# Minibinder substitutions against a Theionarchaea FMN reductase-like protein

The target is an NADPH-dependent FMN reductase-like domain-containing protein from unclassified Theionarchaea, possibly represented here by a single domain.

Target sequence: MKVLGVCGSHRKQENTFKALKEALNASKADTEIVQISDVNIEPCRACYDVCSKEPYTCVINDDMHTIFQKMREADGIILASPLYSPVLVPSRLAVFMERLSCVYFFESMRQGTPSPLSGTPCGLIAVSGGSEPIHLLKLLANFVLMLHLDVVTMKHYPYFGVWVQSPVEKDEEGMKRAHELGSLLVHKVYQRL

Starting minibinder, 63 residues: GFYIHMLKRFIRMMKNYQKDYGDDEDSPLSFLLDVDDDDDVDLDEFSDDELSLAIEAFEDFQQ

Here is the predicted structure of the unmutated complex.
């Protein structure tokens, strides 16, 4: 079983990474982390007439190809992002999200062919210091749903993800929920098998 | 279109939530428990009132 973590923070091995690592450790799976600030990916060029001709492919030849392959091979995905006010989503994570246009563009327009990502369970983690990150979580959940991933839901608010308050070492309840998310992710993966 | 696609994806998520955690028969979306476990949500299975409740929840989720 392989679980892919995507860390959207511009900072390495800080709060978002730590919350992500907590969830990944709880999965007890074979794990890998993509740190978005470490990859070389160009912004989307909005060339949708090109994307519509070659599904699930982008003409820009950079690290995005490798990342997409890792997402396709993963049995579960956990996406973690800090809240970067006032824009919400970190710019490098936004580039990653834009570059997946070829997946959801074809899924939304060309019904009847399964997406390479369809049905893969995806957990969501948002990290913030003071402000509640509900709008960030909604944005991430909509993105994940657009890709045909299955959002791992939890019983209590915010339901479709976990909020951990920074510094994450002092948020015992948030880190406990991140741990629970990793366990739930594995359970969802086994239900598909 | 795109709106209908996202609505169906949202309904699938809410159905999975109700299946896992639905312990209240008075939940506004409890009717989702009666929907088939197919990967493709069929909006024709809903009454007008049920569809209105699902759309209201979806539009709140979009805010």
């Amino acid at each position: 079983m392989k679980v892919l973590g995507v860390c959207g923070s511009h900072r390495k091995q800080e709060n978002t990474f730590k919350a992500l690592k907590e969830a990944l450790n709880a999965s007890k799976a074979d794990t890998e982390i993509v740190q978005i600030s470490d990859v070389n990916i160009e912004p989307c060029r909005a060339c949708y007439d090109v994307c519509s001709k070659e599904p699930y492919t982008c003409v820009i030849n950079d690290d995005m190809h490798t990342i997409f392959q890792k997402m396709r091979e993963a049995d579960g995905i956990i996406l973690a992002s800090p809240l970067y006010s006032p824009v919400l989503v970190p710019s490098r994570l936004a580039v990653f999200m834009e570059r997946l246009s070829c997946v959801y563009f074809f899924e939304s327009m060309r019904q009847g062919t399964p997406s390479p990502l369809s049905g893969t369970p995806c957990g969501l983690i948002a990290v913030s210091g003071g402000s509640e990150p509900i709008h960030l979580l909604k944005l991430l959940a909509n993105f994940v749903l657009m890709l045909h991933l299955d959002v791992v839901t939890m019983k209590h608010y915010p339901y479709f993800g976990v909020w951990v308050q920074s510094p994450v070492e002092k948020d015992e309840e948030g880190m406990k929920r991140a741990h629970e998310l990793g366990s739930l992710l594995v359970h969802k993966v086994y239900q598909r098998l | 279109g795109f709106y209908i696609h996202m609505l169906k994806r949202f309904i699938r998520m809410m159905k999975n939530y109700q299946k896992d955690y639905g312990d209240d028969e008075d939940s506004p979306l409890s009717f989702l428990l009666d929907v088939d476990d197919d990967d493709d949500v069929d909006l024709d299975e809903f009454s007008d009132d049920e569809l209105s409740l699902a759309i209201e929840a979806f539009e709140d989720f979009q805010q």

The target's site has a hydrophobic center formed by L145, M146, V151 and F160, with loop backbone available for hydrogen bonds and charged residues such as K138, D150, K155 and K188 around it. All structures and outcomes described here are computed predictions, and none has been measured. Throughout, residues numbered above 100 are the target's, and those numbered up to 63 are the binder's.

The starting binder lays its first helix across the site through H5, M6, R9, R12, M13, Y17, D20 and Y21, with F2 just ahead of it. The third helix adds D60, F61 and Q62. Each variant is made from the best design so far and compared with it.

## F2T/H5F/F61A

Under F2T/H5F/F61A, the interface is predicted to become far weaker. In the starting design, F2 rests on target M146, H5 lies against E107 and S108 and hydrogen-bonds to H148, and F61 covers A141, N142, L145 and F160. The variant cannot be placed reliably on the target, so the loss cannot be traced to one substitution. It is dropped.

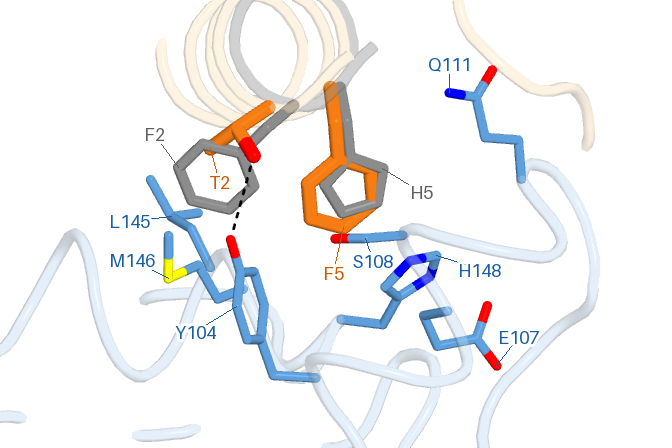
H5F and F2T near target E107, S108, M146 and H148, with old side chains in gray, new ones in orange and target residues in blue. Each close-up shows one of several predicted models, with close polar atoms joined by dashes; a bond that most other predictions lack is treated as absent in the text.

## F61S

Our model suggests that F61S severely hinders recognition of the target. Serine removes the third helix's aromatic ring from the patch around target A141, L145 and F160, and no dependable binding mode remains. This single substitution isolates position 61, where a large nonpolar side chain probably anchors the binder by shielding that patch from water. F61 stays.

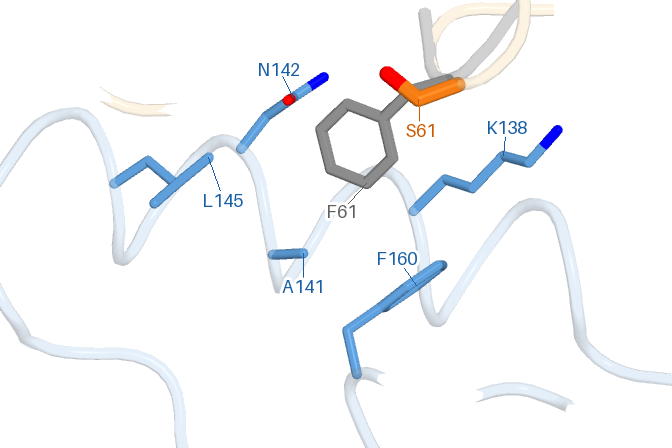
F61S beside target K138, A141, N142, L145 and F160.

## Y17G/D23A/D60I

The Y17G/D23A/D60I variant is expected to bind far less tightly than the best design so far. Y17 lies against target T153, K155 and Y159 and bonds to the K155 backbone. D60 bonds to K138 through its own backbone, while loop residue D23 has no stable partner. Glycine removes a ring and may destabilize the first helix, but the modelled complex is too uncertain to confirm this. Nothing is kept.

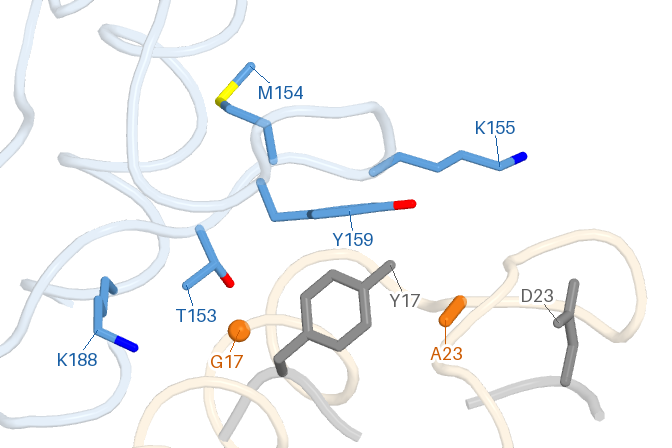
Y17G and D23A with target T153, K155, Y159 and K188.

## H5T/F10W/F61N

Our calculations indicate that H5T/F10W/F61N strongly disfavors complex formation. Threonine shortens the side chain facing target H148, tryptophan enlarges one that only grazes L145, and asparagine makes position 61 polar. No reliable pose emerges. Given F61S, losing that ring could be enough, although the other substitutions may contribute. The starting design stands.

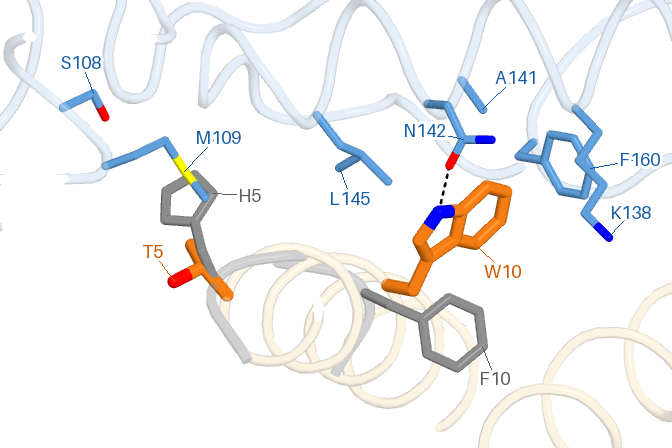
F10W and H5T with target S108, N142, L145 and F160.

## D20W/Y21F/F61D

For D20W/Y21F/F61D, the predicted outcome is a large loss of affinity. The substitutions remove the charge that pairs D20 with target K188 and the Y21 hydroxyl that presumably bonds to the T153 backbone. They also put a carboxylate at position 61, where burial would be costly. The model finds no convincing arrangement, and the variant is discarded.

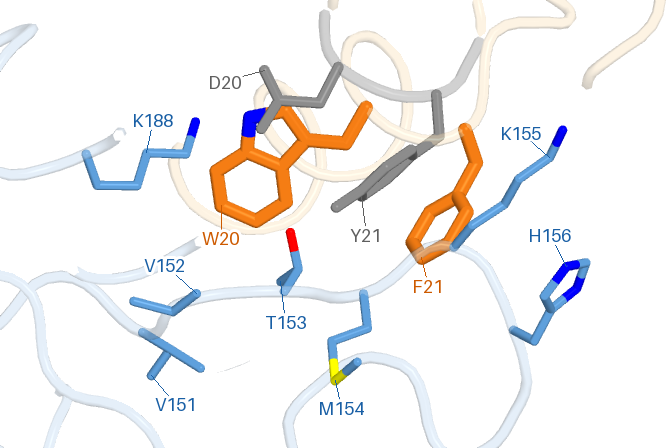
D20W and Y21F, laid onto the earlier design's pose, near target T153, M154, K155 and K188.

## R9E/D20Y/D23E

Under R9E/D20Y/D23E, the modelled interface becomes weaker. R9 bonds to the backbone of target L145, H148 and L149 and forms a salt bridge with D150. Glutamate still touches L145 and H148 and bonds to H148, but it cannot donate hydrogen bonds to backbone carbonyls or pair with an acid. Y20 trades the K188 salt bridge for a hydrogen bond to Q191, E23 has no lasting contact, and M13 loses T153. The set is not kept.

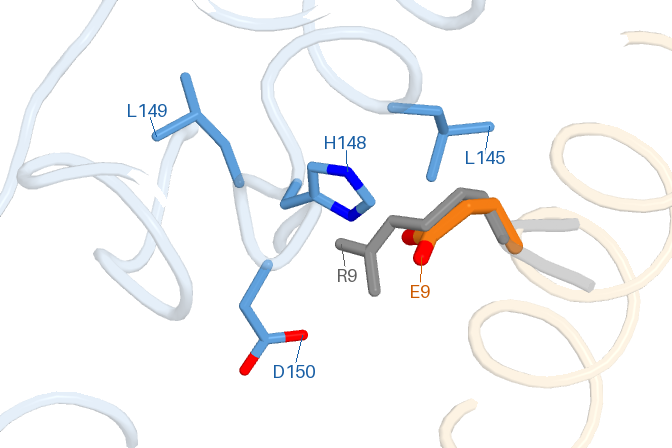
R9E beside target L145, H148, L149 and D150.

## H5Y

Our model suggests that H5Y enhances recognition of the target. Tyrosine retains the packing against target E107, S108 and H148, adds M146, and hydrogen-bonds to the M146 backbone in place of H148. Its longer reach plausibly explains the gain. Further along the helix, M13 picks up F160, while M6 loses L145 and Y17 loses T153. H5Y is carried forward.

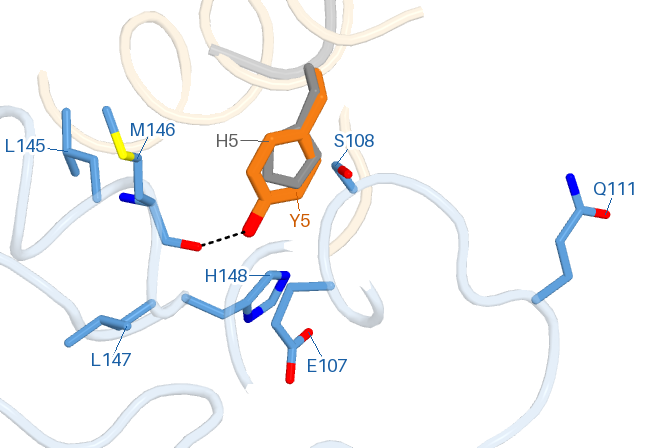
H5Y among target E107, S108, M146 and H148.

## F2Y/Y17H/F61Y

Taken as a whole, F2Y/Y17H/F61Y is predicted to bind about as tightly as the best design so far. Position 2 moves from target M146 to Y104, which Y5 also reaches. H17 gives up K155 and Y159 but packs against T153 and bonds to it. Y61 keeps N142 and F160, leaves A141 and L145, and bonds to K138 and N142, while D60 loses its backbone bond to K138. These exchanges may balance because all three positions remain aromatic. None is adopted.

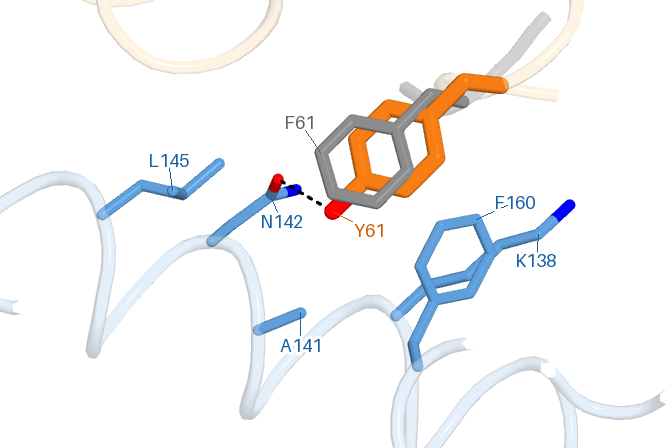
F61Y with target K138, A141, N142, L145 and F160.

## R12N/E25P/D36S

Our calculations indicate that R12N/E25P/D36S favors complex formation. N12 only brushes target D150, where arginine forms a salt bridge, and loop positions 25 and 36 have no stable target contact before or after. The contacts do not explain the gain, though proline might stiffen its loop. All three substitutions are carried forward.

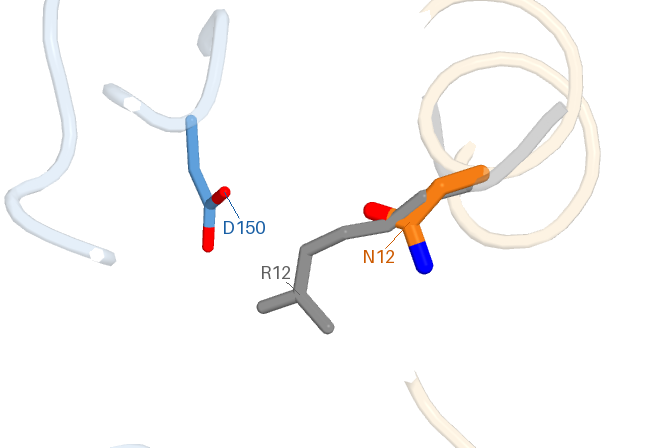
R12N beside target D150.

## G1S/S30A/L33A

For G1S/S30A/L33A, the predicted outcome is a gain of affinity. Position 1 is at the binder's N terminus and the other two are in its second helix, all without persistent target contacts. Elsewhere, Y17 gains packing against target M154 and F61 against K138, while a D60 salt bridge to K138 and a bond from the F61 backbone to N142 disappear. The effect is probably indirect, perhaps through how the helices settle together. All three are kept.

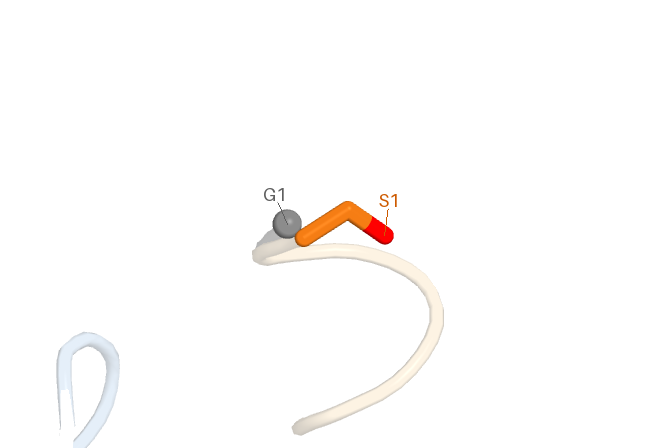
G1S, with no target residue near enough to be drawn.

## Y5Q/R9L/D23A

Under Y5Q/R9L/D23A, the interface is expected to weaken. Q5 merely grazes target S108, giving up the tyrosine's packing and its bond to the M146 backbone. L9 still lies against L145 and H148, but its side chain cannot form hydrogen bonds. A23 removes a salt bridge that D23 now makes with K155. Contacts also shift around Y17 and the third helix. Any of these changes could matter, and the variant is dropped.

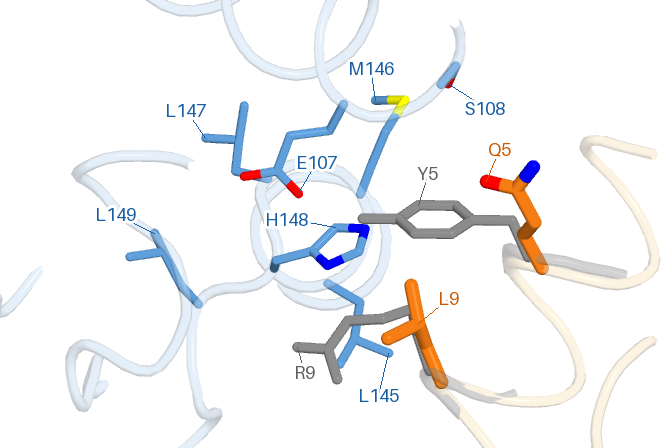
Y5Q and R9L near target S108, L145, M146, H148 and L149.

## R9E/D20H/Q62R

Our model suggests that R9E/D20H/Q62R greatly hinders recognition of the target. It alters the binder's polar links to the L145 and L149 backbone, to K188 and to N142, respectively, and leaves no trustworthy pose. The result agrees with the earlier R9E variant, although both the parent design and the accompanying substitutions differ. It is not kept.

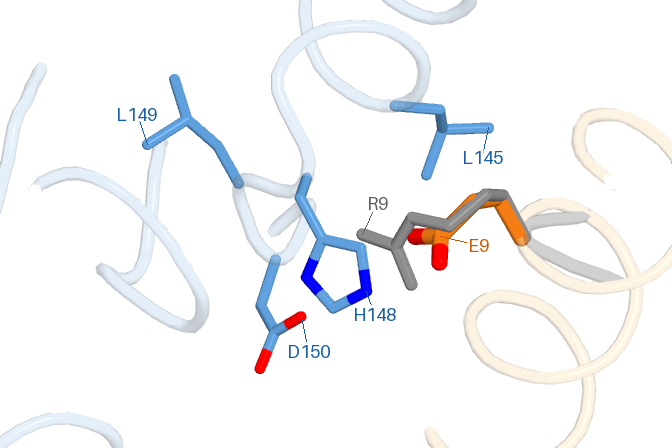
R9E, laid onto the earlier design's pose, near target L145, H148, L149 and D150.

## L29F/A33L/F61L

By prediction, L29F/A33L/F61L may well bind less tightly than the best design so far. L61 holds target K138, N142 and F160 but no longer reaches A141 or L145, suggesting that leucine only partly replaces the ring. Positions 29 and 33 make no stable target contact, although A33L reverses part of an accepted set. Y21 also loses T153 and Y17 loses M154, while P28 gains Y159 and D60 pairs with K138. The variant is set aside.

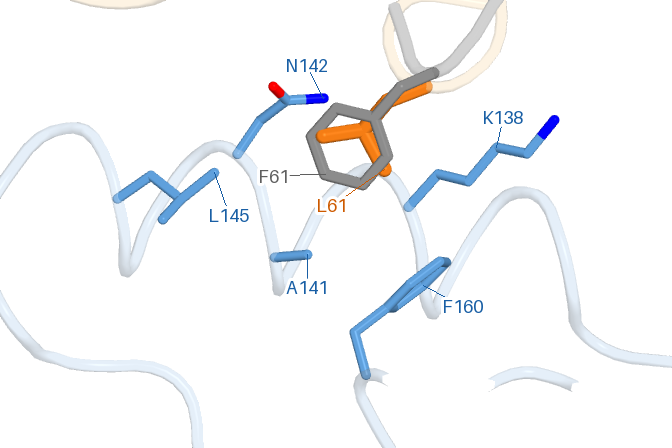
F61L against target K138, A141, N142, L145 and F160.

## N12R/D20E/S27D

Our calculations indicate that N12R/D20E/S27D is roughly neutral toward complex formation. R12 restores the salt bridge with target D150, E20 preserves the one with K188, and loop position 27 stays unengaged. D60 pairs with K138, while Y17, Y21 and F61 each lose some packing. The D150 bridge appears dispensable, as salt bridges exposed to water often are. The best design so far is unchanged.

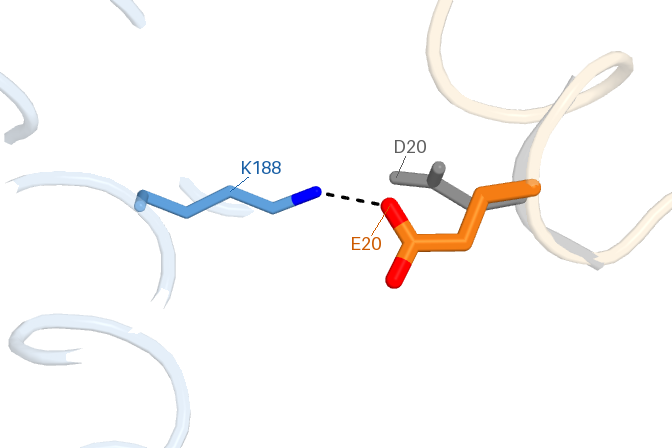
D20E beside target K188.

## F2L/R9D/M13V

For F2L/R9D/M13V, the predicted outcome is a large drop in affinity. L2 keeps target S108 but loses M146. D9 bonds to H148 without arginine's packing or backbone bonds, and V13 retains F160 but loses L145, V151 and T153. Y5 also moves from M146 to G112. Together, the smaller side chains seem to loosen the first helix from the hydrophobic center, and they are rejected.

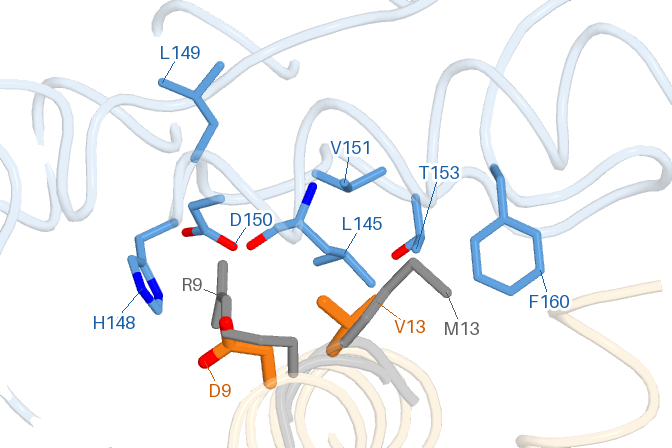
M13V and R9D with target L145, H148, V151, T153 and F160.

## R9W/D23Q/F61N

Under R9W/D23Q/F61N, the computed interface becomes far weaker. The variant replaces the arginine that bonds to the target backbone, the charge that pairs with K155 and the ring against L145 and F160. Its position on the target is uncertain, as with every small polar replacement of F61. Nothing is carried forward.

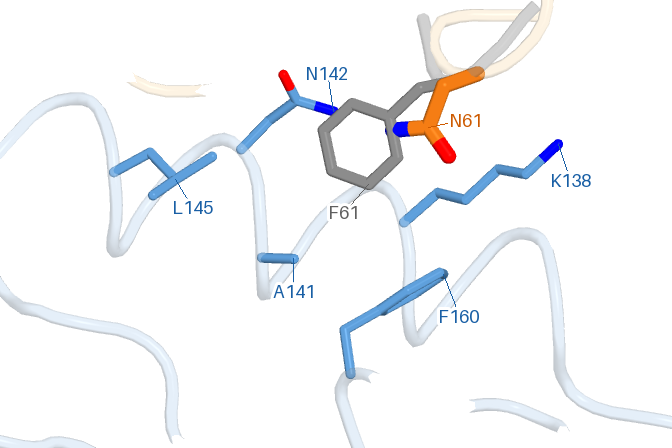
F61N, laid onto the earlier design's pose, near target A141, N142, L145 and F160.

## D44S

Our model suggests that D44S has little effect on recognition of the target. Neither aspartate nor serine at this loop position contacts the target steadily, which probably explains why removing the charge matters so little. D44 is retained.

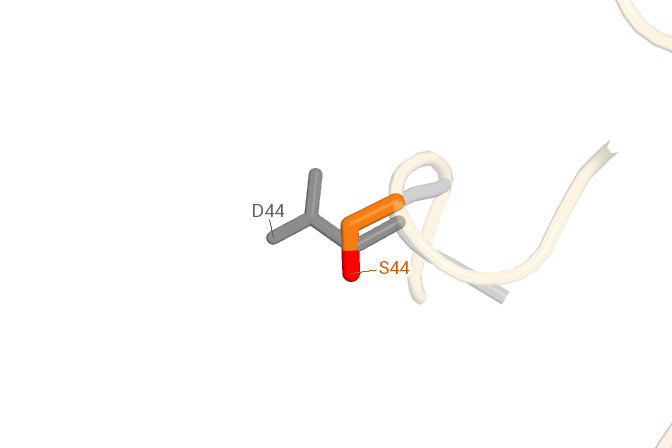
D44S, with no target residue close enough to appear.

## M6K/Y17I/Y21W

Taken together, M6K/Y17I/Y21W is expected to bind less tightly than the best design so far. K6 keeps target M146 but loses N142. I17 keeps T153 and Y159 but loses M154 and K155, including the backbone bond. W21 retains the tyrosine's contacts and adds L184 and a further bond to T153, yet the salt bridges from D20 and D23 disappear. The losses apparently outweigh anything tryptophan adds, and the set is dropped.

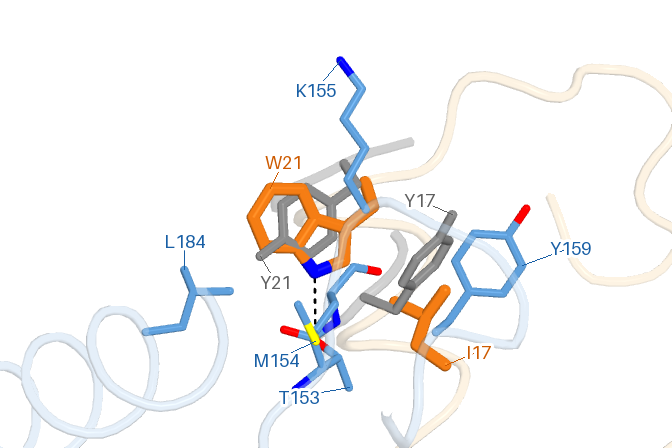
Y21W and Y17I near target T153, M154, K155, Y159 and L184.

## G1S/H5Y/R12N/E25P/S30A/L33A/D36S

The best design overall combines H5Y, R12N/E25P/D36S and G1S/S30A/L33A. It is predicted to bind far better than the starting design, with a confidently modelled interface.

Final sequence: SFYIYMLKRFINMMKNYQKDYGDDPDSPLAFLADVSDDDDVDLDEFSDDELSLAIEAFEDFQQ

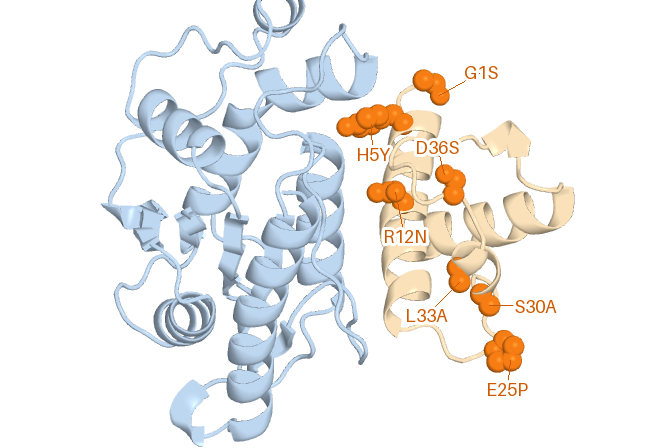
The whole final complex, with the target in pale blue, the binder in pale orange and side chains that differ from the start as orange spheres.

## What the target wants from a binder

The predictions favor an aromatic ring at binder position 61, against target N142 and F160, and tyrosine at position 5, reaching the M146 backbone. Single substitutions support the importance of both positions. Tyrosine at 61 is tolerated in one combination, whereas every variant with a small or charged residue there fares far worse.

The remaining evidence comes from combined substitutions. It favors arginine at position 9 to bond to the target backbone, methionine at 13 to span the hydrophobic center, and an aromatic residue at 17 beside the loop from T153 to Y159. The best design also keeps F2 and M6 on M146, Y21 on T153, and acidic residues at 20 and 23 facing K188 and K155, though their separate contributions are unresolved.

The predictions argue against replacing R9 with acidic or hydrophobic residues and against shrinking the side chains that cover L145, M146 and F160. A salt bridge from position 12 appears optional. Positions away from the interface are also worth varying, since they can improve predicted binding without steadily touching the target.